User: Here are a target and an antibody Fv. How does the starting design sit?

Target: MTLPVVGVSIATGERFTYPSIAAACREGGFQDDCVALCVKGLARHHAGFKWHEEGKEDQAPTPSPQVMAVAELRNAGHTNREIAAIMGVSYGQIRVYAARAVVAGLCKSRKKGERV

Starting design: VH: EVKLHQSGAELVNPGASVKISCKAPGYTFTNYYMEWVKQRPGHGLEWIGEIDPEKGNTNYNEKFKDKATFTADTSSNTAYMQLSSLTSDDSAVYYCAKEEFDYWGQGTTVTVSS VL: DIELTQSPSSMYASLGERVTITCKASQDIEMVLNWFQQKPGKSPKTLIYHATNLEDGVPSRFSGSGSGQDYSLIISSLEFEDMGIYYCLQLDEDTLTFGGGTKLELK

Folding the sequences together gives this model.
């Protein structure tokens, strides 16, 4: 069974499609087991490329464990300041993780202001 | 109503210090960082840094770490920024803003005379 | 620090025109970018947070787009009250940085 794959260059974003992992190995010189791990989501990249099953190359990347943990704590009602204390991580890093969690759709933006 | 109200304009001599206040009623002051921003004509907006108003933790832009000092008074819901060793480059409008910049103060103009 | 380059630095546009302002980051900032409007004599006001999300109370003619290093603020049909200076801000690291601003003037 052949599985078409797309390699997306990390440096340039240029895309290369192969009709199978074996074709990527034969024609592109890539390691077939490494490409397979990337396609399965078990490795992030190989040989300077992100690898996907054809048709899935534009899916959002999996958020890091830290982004997911921040999302959970925000969904439980904690402020970013509180999350920094809970996780023992700097506020600046929590701000970054929270923003990425919102962009990824894992939590909502915080409620604007408090009404008196 | 969330309303950040800053202290009035300052005209100061070179080498002096100035302390700008930012009163922040209308939300739980201690739950959110306070941001500070500088605006000079021709230089746009520059982030100075931020403070945790409960614990006093600060994060300064390296450019401003020897210029600005943040404090906060939780009994009055007021954040402060002190600017030291003033020069003409410090003449600007200074803003406070609530965490994530959803509310801004009205600005405080500092003019450093000769 | 992450540098943000806004283009153009200033522009003139006519009422009803589609306006596009760009902000290019020196590295991928993962859409962690806000847009602000500053009208003459006023404080800045947030228009767009996290690249594409419209702040409450902002007219629907404003939108944001982009990813990676390249972001845009779009005004679909320019109104008189849209005159002012527009700034982008990245929040993808400990030190926050603003773009240099784009002054928008009506013809």
């Amino acid at each position: 069974m052949t599985l078409p794959v797309v390699g997306v260059s990390i440096a340039t974003g240029e895309r290369f499609t192969y009709p199978s992992i074996a074709a990527a190995c034969r024609e592109g010189g890539f390691q077939d087991d490494c490409v397979a791990l990337c396609v399965k989501g078990l490795a992030r990249h190989h040989a300077g490329f992100k690898w996907h099953e054809e048709g899935k190359e534009d899916q959002a990347p999996t958020p890091s464990p830290q982004v997911m943990a921040v999302a959970e704590l925000r969904n439980a009602g904690h402020t970013n300041r509180e999350i920094a204390a809970i996780m023992g991580v700097s506020y600046g890093q929590i701000r970054v993780y929270a923003a990425r969690a919102v962009v990824a759709g894992l939590c909502k933006s915080r409620k604007k202001g408090e009404r008196v | 109503e969330v309303k950040l109200h800053q202290s009035g304009a300052e005209l100061v001599n070179p080498g002096a210090s100035v302390k700008i206040s930012c009163k922040a009623p209308g939300y739980t002051f201690t739950n959110y960082y306070m941001e500070w921003v500088k605006q000079r004509p021709g230089h746009g907006l520059e982030w100075i840094g931020e403070i945790d108003p409960e614990k006093g933790n600060t994060n300064y832009n390296e450019k401003f770490k020897d210029k600005a000092t943040f404090t906060a008074d939780t009994s009055s819901n007021t954040a402060y920024m002190q600017l030291s060793s003033l020069t003409s480059d410090d003449s600007a409008v200074y803003y406070c803003a609530k965490e994530e910049f959803d509310y801004w103060g009205q600005g405080t103009t500092v003019t450093v005379s000769s | 620090d992450i540098e943000l380059t806004q283009s153009p630095s200033s522009m003139y546009a006519s009422l009803g025109e589609r306006v596009t302002i760009t902000c290019k980051a020196s590295q991928d900032i993962e859409m962690v970018l806000n847009w602000f409007q500053q009208k003459p004599g006023k404080s800045p006001k947030t228009l767009i947070y996290h690249a594409t999300n419209l702040e409450d109370g902002v007219p629907s003619r404003f939108s944001g787009s982009g990813s990676g290093q390249d972001y845009s603020l779009i005004i679909s049909s320019l109104e008189f009250e849209d005159m002012g200076i527009y700034y982008c801000l990245q929040l993808d690291e400990d030190t926050l940085t603003f773009g240099g601003g784009t002054k928008l003037e009506l013809k």

Advisor: It finds no reliable placement on the target, a DNA endonuclease I-HmuI-like NUMOD-like domain-containing protein from unclassified Caudoviricetes. Every structure and binding outcome here comes from calculation, with nothing measured. H: and L: mark the antibody's heavy and light chains, each numbered sequentially; unprefixed residues are the target's.

User: What about swapping H:tyrosine 27 to histidine, H:glutamate 50 to valine and H:glutamate 100 to tyrosine?

Advisor: None has a dependable contact beforehand. The trial is predicted to bind worse, and with the placement still uncertain, contacts cannot say why. The start remains the working design.

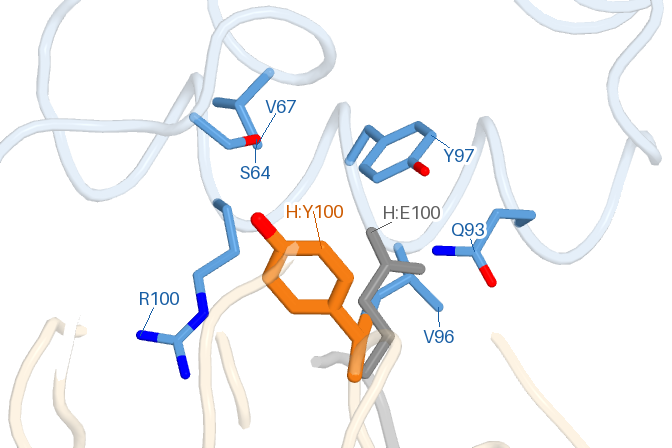
H:glutamate 100 (gray, overlaid on the new pose) to tyrosine (orange), with target residues including Gln93, Tyr97 and Arg100 in blue. Dashes in these pictures mark polar contacts in a single prediction; a bond that most other predictions lack is treated as absent in the text.

User: And H:asparagine 31 to arginine, in CDR-H1?

Advisor: The asparagine has no defined partner. Computed binding goes up sharply, and this becomes the working design. H:Arg31 forms a salt bridge with Glu82, hydrogen-bonds to Gly77's backbone, and rests against Thr79, which its own backbone also bonds. Its reach and positive charge probably anchor the loop.

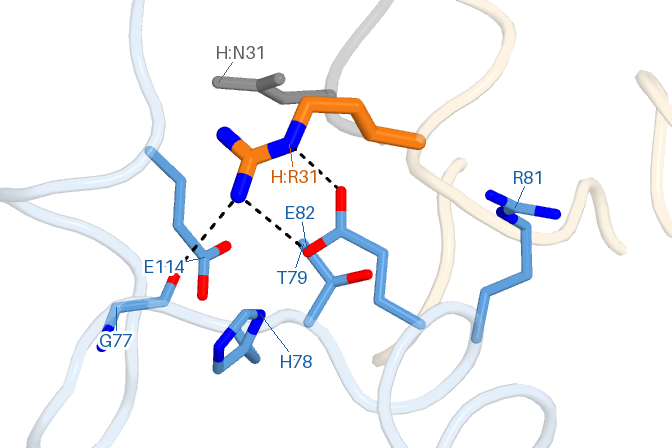
H:asparagine 31 to arginine, with Gly77, Thr79 and Glu82.

User: H:tyrosine 32 to histidine, L:histidine 50 to tryptophan and L:glutamate 93 to phenylalanine?

Advisor: H:Tyr32 lies against Thr79 and Glu114, L:His50 covers Ala99, Val102 and Val103, and L:Glu93 grazes Arg95 and Val96. Computed binding is about level, so nothing is kept. The histidine retains only Thr79, the tryptophan trades Val103 for Arg110, and the phenylalanine stays peripheral.

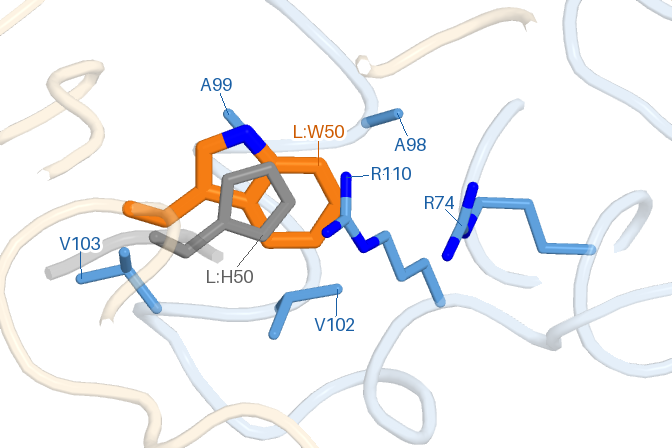
L:histidine 50 to tryptophan, with Ala99, Val102, Val103 and Arg110.

User: H:threonine 30 to aspartate, H:glutamate 50 to methionine and H:aspartate 52 to tyrosine?

Advisor: Arg81 is held by H:Thr30's backbone and a salt bridge from H:Asp52, while H:Glu50 touches Tyr91 and pairs with Arg95. The calculation strongly disfavors this trial. The pose becomes uncertain, perhaps because two arginines lose their acidic partners.

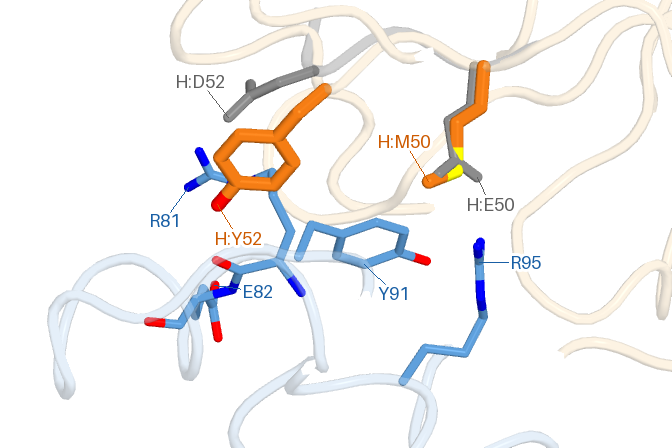
H:aspartate 52 to tyrosine and H:glutamate 50 to methionine, overlaid on the earlier pose near Arg81, Tyr91 and Arg95.

User: H:tyrosine 32 to phenylalanine, H:tyrosine 33 to isoleucine and H:glutamate 99 to isoleucine?

Advisor: H:Tyr32 meets Thr79 and Glu114, H:Tyr33 meets Arg81 and Tyr91, and H:Glu99 hydrogen-bonds to Tyr91 and Asn80's backbone. Computed binding drops steeply, leaving no trustworthy pose. Lost ring packing and hydrogen bonds could both contribute.

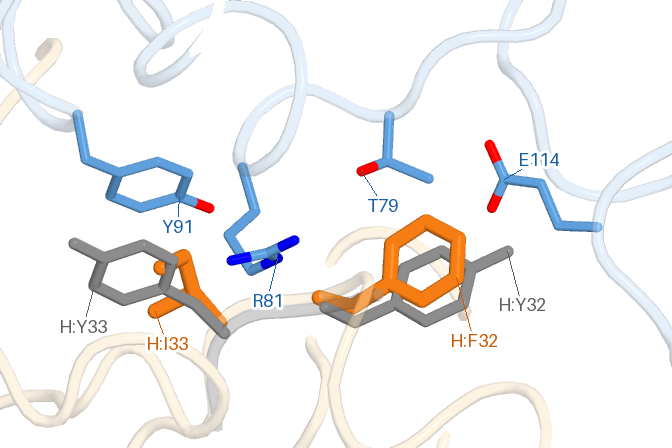
H:tyrosine 32 to phenylalanine and H:tyrosine 33 to isoleucine, overlaid on the earlier pose near Thr79, Arg81 and Tyr91.

User: H:arginine 31 to asparagine, L:methionine 31 to glutamine and L:asparagine 53 to isoleucine?

Advisor: H:Arg31 holds Gly77, Thr79 and Glu82, L:Met31 touches Val103, and L:Asn53 has no regular partner. This is predicted to bind far worse. All three replacements merely skim the target, and salt bridges to Arg74 and Lys50 vanish elsewhere. Given the arginine's earlier effect alone, its removal is the likeliest cause.

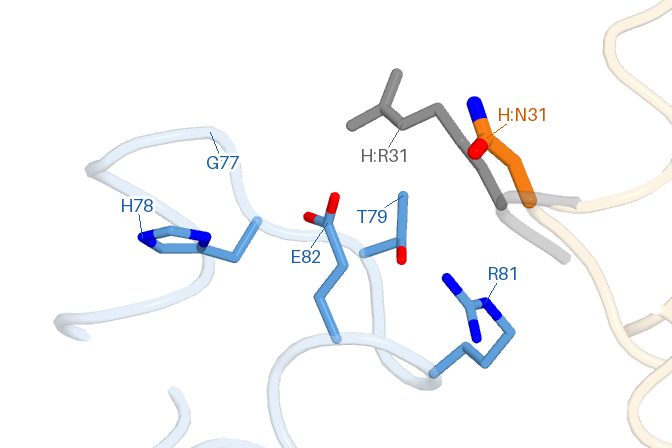
H:arginine 31 to asparagine, with Gly77, Thr79 and Glu82.

User: What of L:aspartate 92 to asparagine?

Advisor: This CDR-L3 acid pairs with Arg44 and Arg100. The prediction hardly moves, and the working design stands. The asparagine only brushes Val96 and Arg100, suggesting those bridges are dispensable or offset by a new one between H:Arg31 and Glu114.

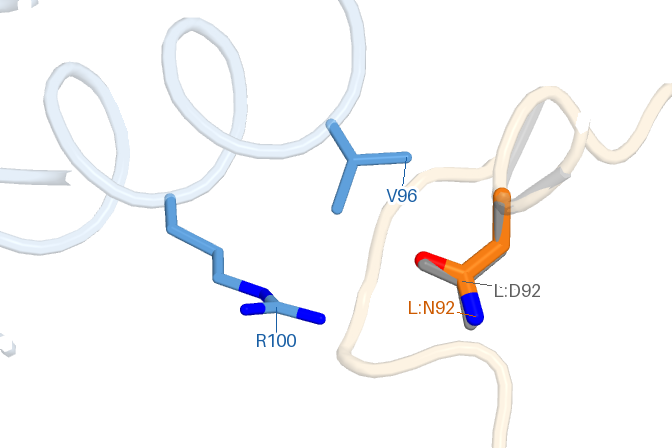
L:aspartate 92, overlaid on the new pose, to asparagine, with Val96 and Arg100.

User: H:glutamate 50 to glutamine?

Advisor: The glutamate contacts Tyr91 and bridges to Arg95. Computed binding goes down. Glutamine keeps Tyr91 but loses the bridge, possibly without offering enough in exchange.

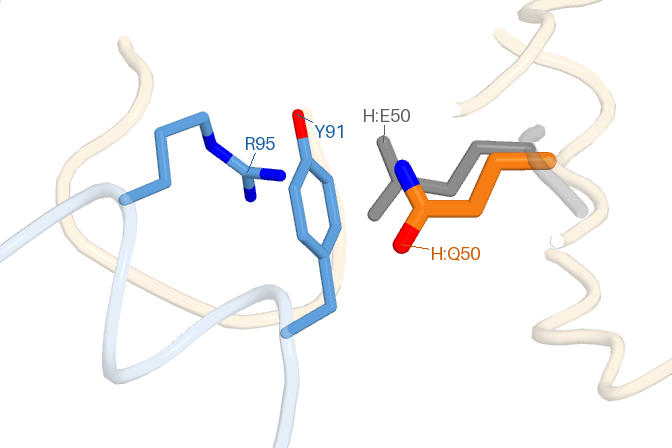
H:glutamate 50 to glutamine, with Tyr91 and Arg95.

User: H:glutamate 50 to tryptophan?

Advisor: From those same contacts, computed binding is essentially unchanged, and glutamate stays. Tryptophan also loses the bridge and sits against Tyr91, whose hydrogen bond shifts from H:Glu99 to H:Glu35. The larger ring may compensate, so charge here seems optional.

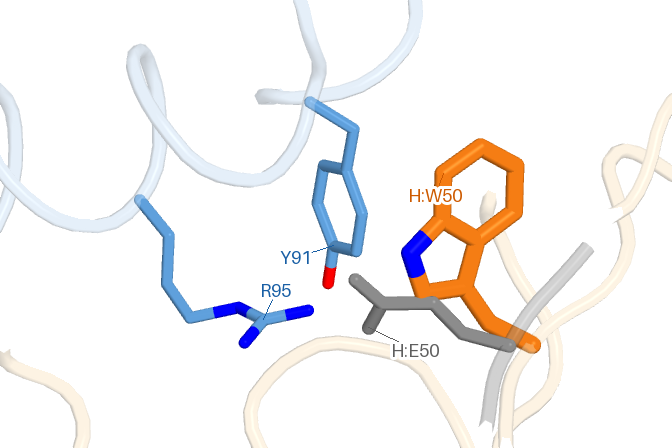
H:glutamate 50 to tryptophan, with Tyr91 and Arg95.

User: H:aspartate 52 to isoleucine?

Advisor: This CDR-H2 aspartate pairs with Arg81. The swap is heavily disfavored by the calculation, and no clear placement survives. Isoleucine cannot balance the arginine's charge, which probably explains it.

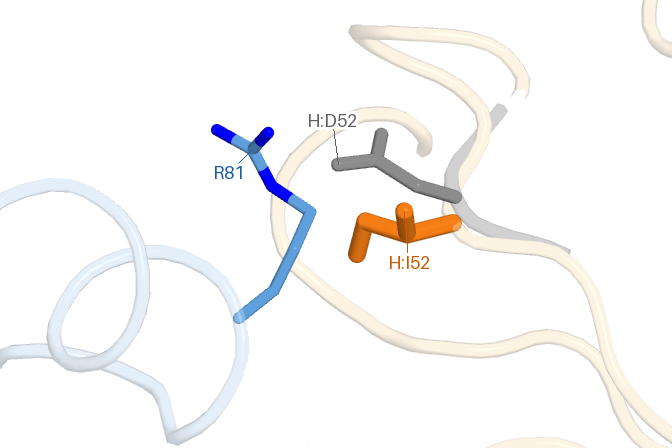
H:aspartate 52 to isoleucine, overlaid on the earlier pose beside Arg81.

User: H:tyrosine 33 to leucine, H:aspartate 102 to phenylalanine and L:aspartate 28 to glycine?

Advisor: H:Tyr33 leans on Arg81 and Tyr91, H:Asp102 touches Lys111, and L:Asp28 bridges to Lys50. The trial is predicted to bind much worse, without a dependable pose. Removing a ring and two lysine-facing acids together leaves the cause unresolved.

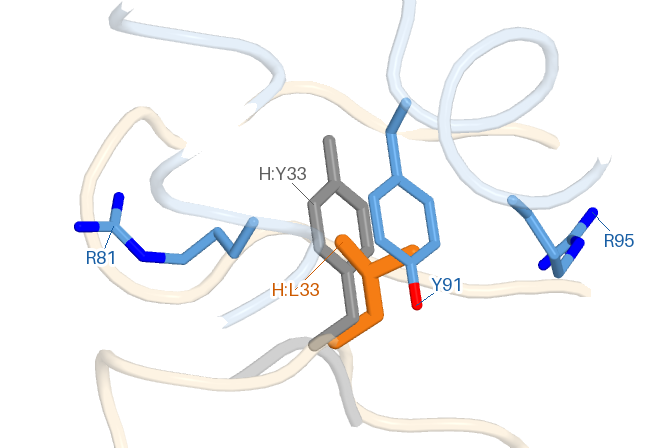
H:tyrosine 33 to leucine, overlaid on the earlier pose near Arg81, Tyr91 and Arg95.

User: H:glycine 26 to asparagine, H:tyrosine 27 to tryptophan and H:glutamate 100 to valine?

Advisor: The first two graze Val116, while H:Glu100 pairs with Arg74. Computed binding falls. None of the replacements keeps a lasting contact, and the lost charge pair may contribute.

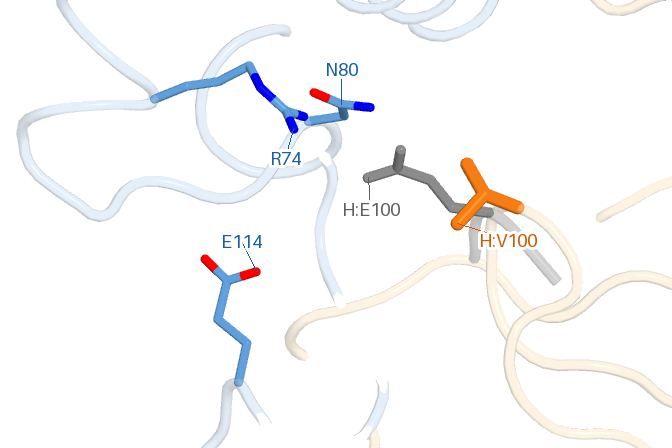
H:glutamate 100 to valine, with Arg74, Asn80 and Glu114.

User: H:aspartate 102 to arginine?

Advisor: This CDR-H3 acid rests against Lys111. Computed binding goes far down, and the placement turns unreliable. Repulsion from Arg110, Lys111 and Lys112 is a plausible reason.

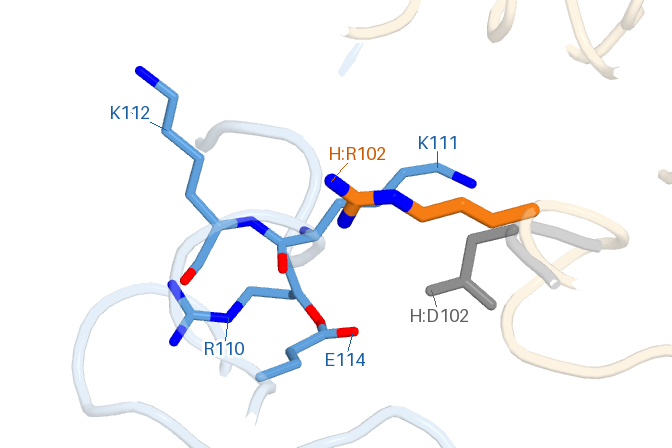
H:aspartate 102 to arginine, overlaid on the earlier pose near Arg110, Lys111 and Lys112.

User: H:glutamate 54 to tyrosine, H:aspartate 102 to glutamate and L:aspartate 92 to asparagine?

Advisor: H:Glu54 bridges to Arg81, H:Asp102 touches Lys111, and L:Asp92 pairs with Arg44 and Arg100. The trial is predicted to bind better, and all three swaps enter the working design. H:Tyr54 lies against Arg81, L:Asn92 grazes Val96, and H:Glu102 reaches Arg110. That arginine also gains a bridge from L:Glu55 and a backbone hydrogen bond from H:Glu100, which releases Arg74. Since the light-chain swap was neutral alone, the heavy-chain changes probably matter more.

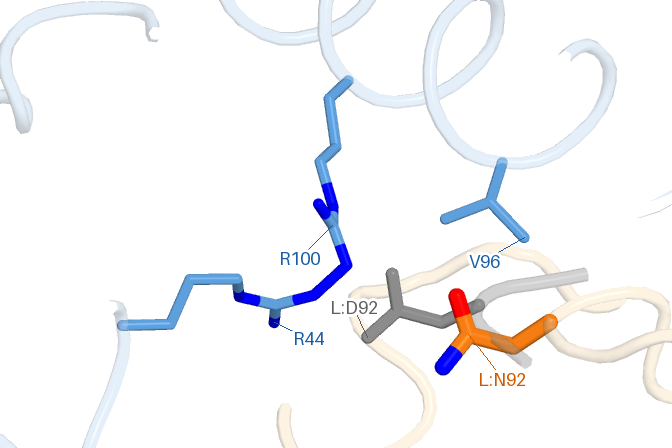
L:aspartate 92 to asparagine, with Arg44, Val96 and Arg100.

User: H:tyrosine 33 to phenylalanine, H:glutamate 102 to aspartate and L:glutamate 30 to serine?

Advisor: H:Tyr33 contacts Arg81 and Tyr91, H:Glu102 contacts Arg110, and L:Glu30 bridges to Arg44 and Arg100. The calculation disfavors this set. Phenylalanine preserves the packing, but aspartate scarcely reaches Arg110, and serine makes just a hydrogen bond to Arg100. Those two shortened side chains are the likelier causes.

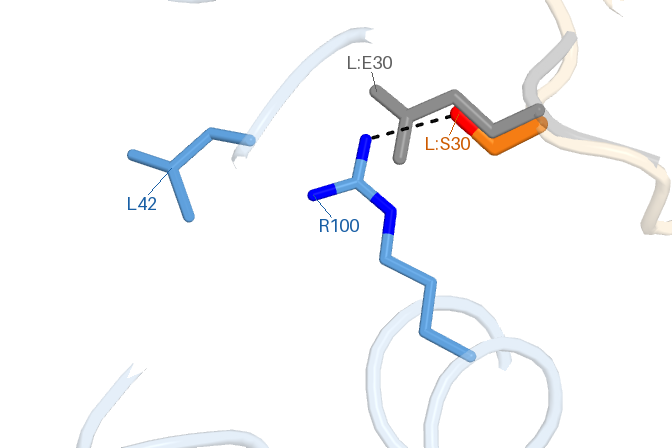
L:glutamate 30, overlaid on the new pose, to serine, with Leu42 and Arg100.

User: H:glutamate 50 to aspartate, L:methionine 31 to glutamine and L:tyrosine 49 to threonine?

Advisor: H:Glu50 engages Tyr91 and Arg95, L:Met31 now lacks a consistent partner, and framework residue L:Tyr49 hydrogen-bonds to Ser109 and touches Arg110. Computed binding goes up, so the working design takes all three. H:Asp50 and L:Thr49 make only glancing contacts, while L:Gln31 meets Val103. L:His50 gains Val103 and Ser109, and L:Asp94's backbone bonds to Arg95. Smaller side chains may let neighbors settle closer, though no swap is isolated.

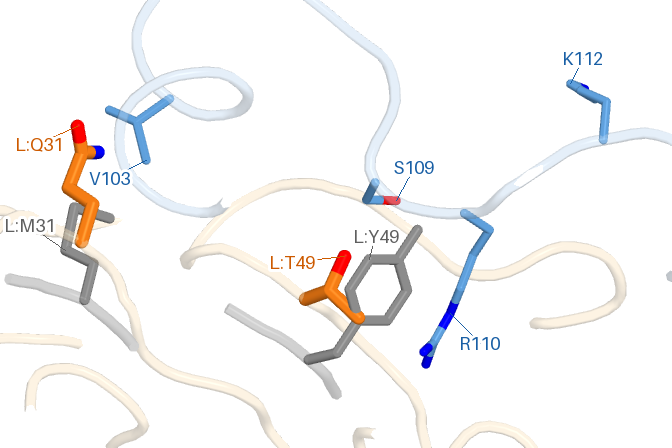
L:tyrosine 49 to threonine and L:methionine 31 to glutamine, with Val103, Ser109 and Arg110.

User: L:histidine 50 to asparagine, L:asparagine 92 to tyrosine and L:aspartate 94 to leucine?

Advisor: L:His50 covers Ala99, Val102, Val103 and Ser109, L:Asn92 hydrogen-bonds to Arg100, and L:Asp94's backbone holds Arg95. This is predicted to bind worse. L:Asn50 retains only Val102, while the tyrosine and leucine touch Val96 and Gly92, respectively. Reduced helix coverage and lost hydrogen bonds may both count.

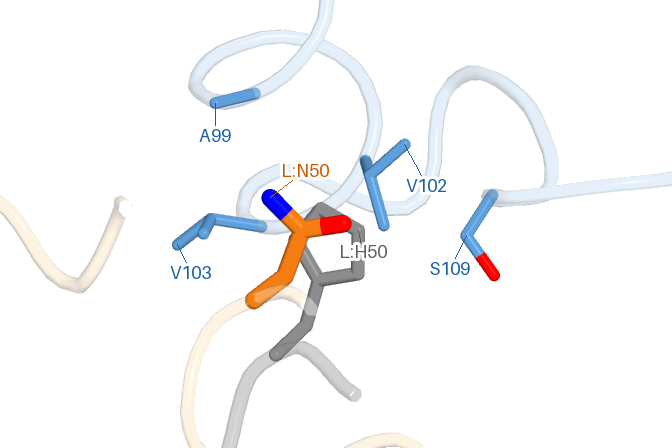
L:histidine 50 to asparagine, with Ala99, Val102, Val103 and Ser109.

User: Which design is best overall?

Advisor: The working design, carrying H:Arg31, H:Asp50, H:Tyr54, H:Glu102, L:Gln31, L:Thr49 and L:Asn92. It has a confidently modelled interface and is predicted to bind far better than the start.

Final design: VH: EVKLHQSGAELVNPGASVKISCKAPGYTFTRYYMEWVKQRPGHGLEWIGDIDPYKGNTNYNEKFKDKATFTADTSSNTAYMQLSSLTSDDSAVYYCAKEEFEYWGQGTTVTVSS VL: DIELTQSPSSMYASLGERVTITCKASQDIEQVLNWFQQKPGKSPKTLITHATNLEDGVPSRFSGSGSGQDYSLIISSLEFEDMGIYYCLQLNEDTLTFGGGTKLELK

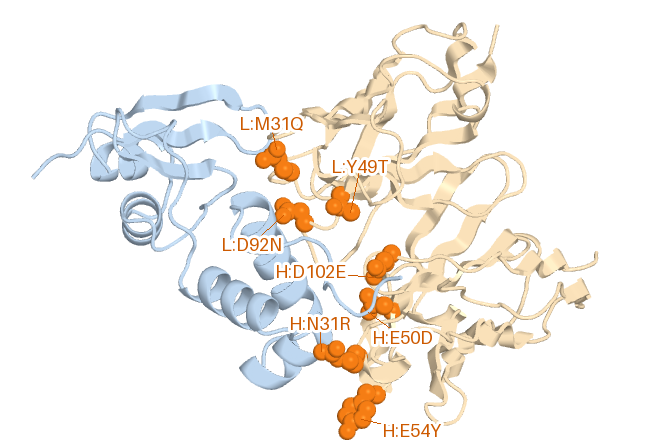
The final complex, with the target pale blue, the binder pale orange and side chains changed from the start as orange spheres.

User: What does this target want from a binder?

Advisor: The predictions favor arginine at H:31, reaching Gly77, Thr79 and Glu82, and acids facing the target's basic patches. The clearest are H:Asp52 at Arg81 and an acid at H:102 beside Arg110 and Lys111. Combined swaps suggest, less firmly, an aromatic at H:33 against Arg81 and Tyr91, glutamate at L:30 for Arg44 and Arg100, and a ring at L:50 over Ala99 and Val102.

Some salt bridges appear expendable, since the best design does without those from H:50, H:54 and L:92. The calculations argue most strongly against shortening H:Arg31 to asparagine, making H:52 hydrophobic or placing positive charge at H:102.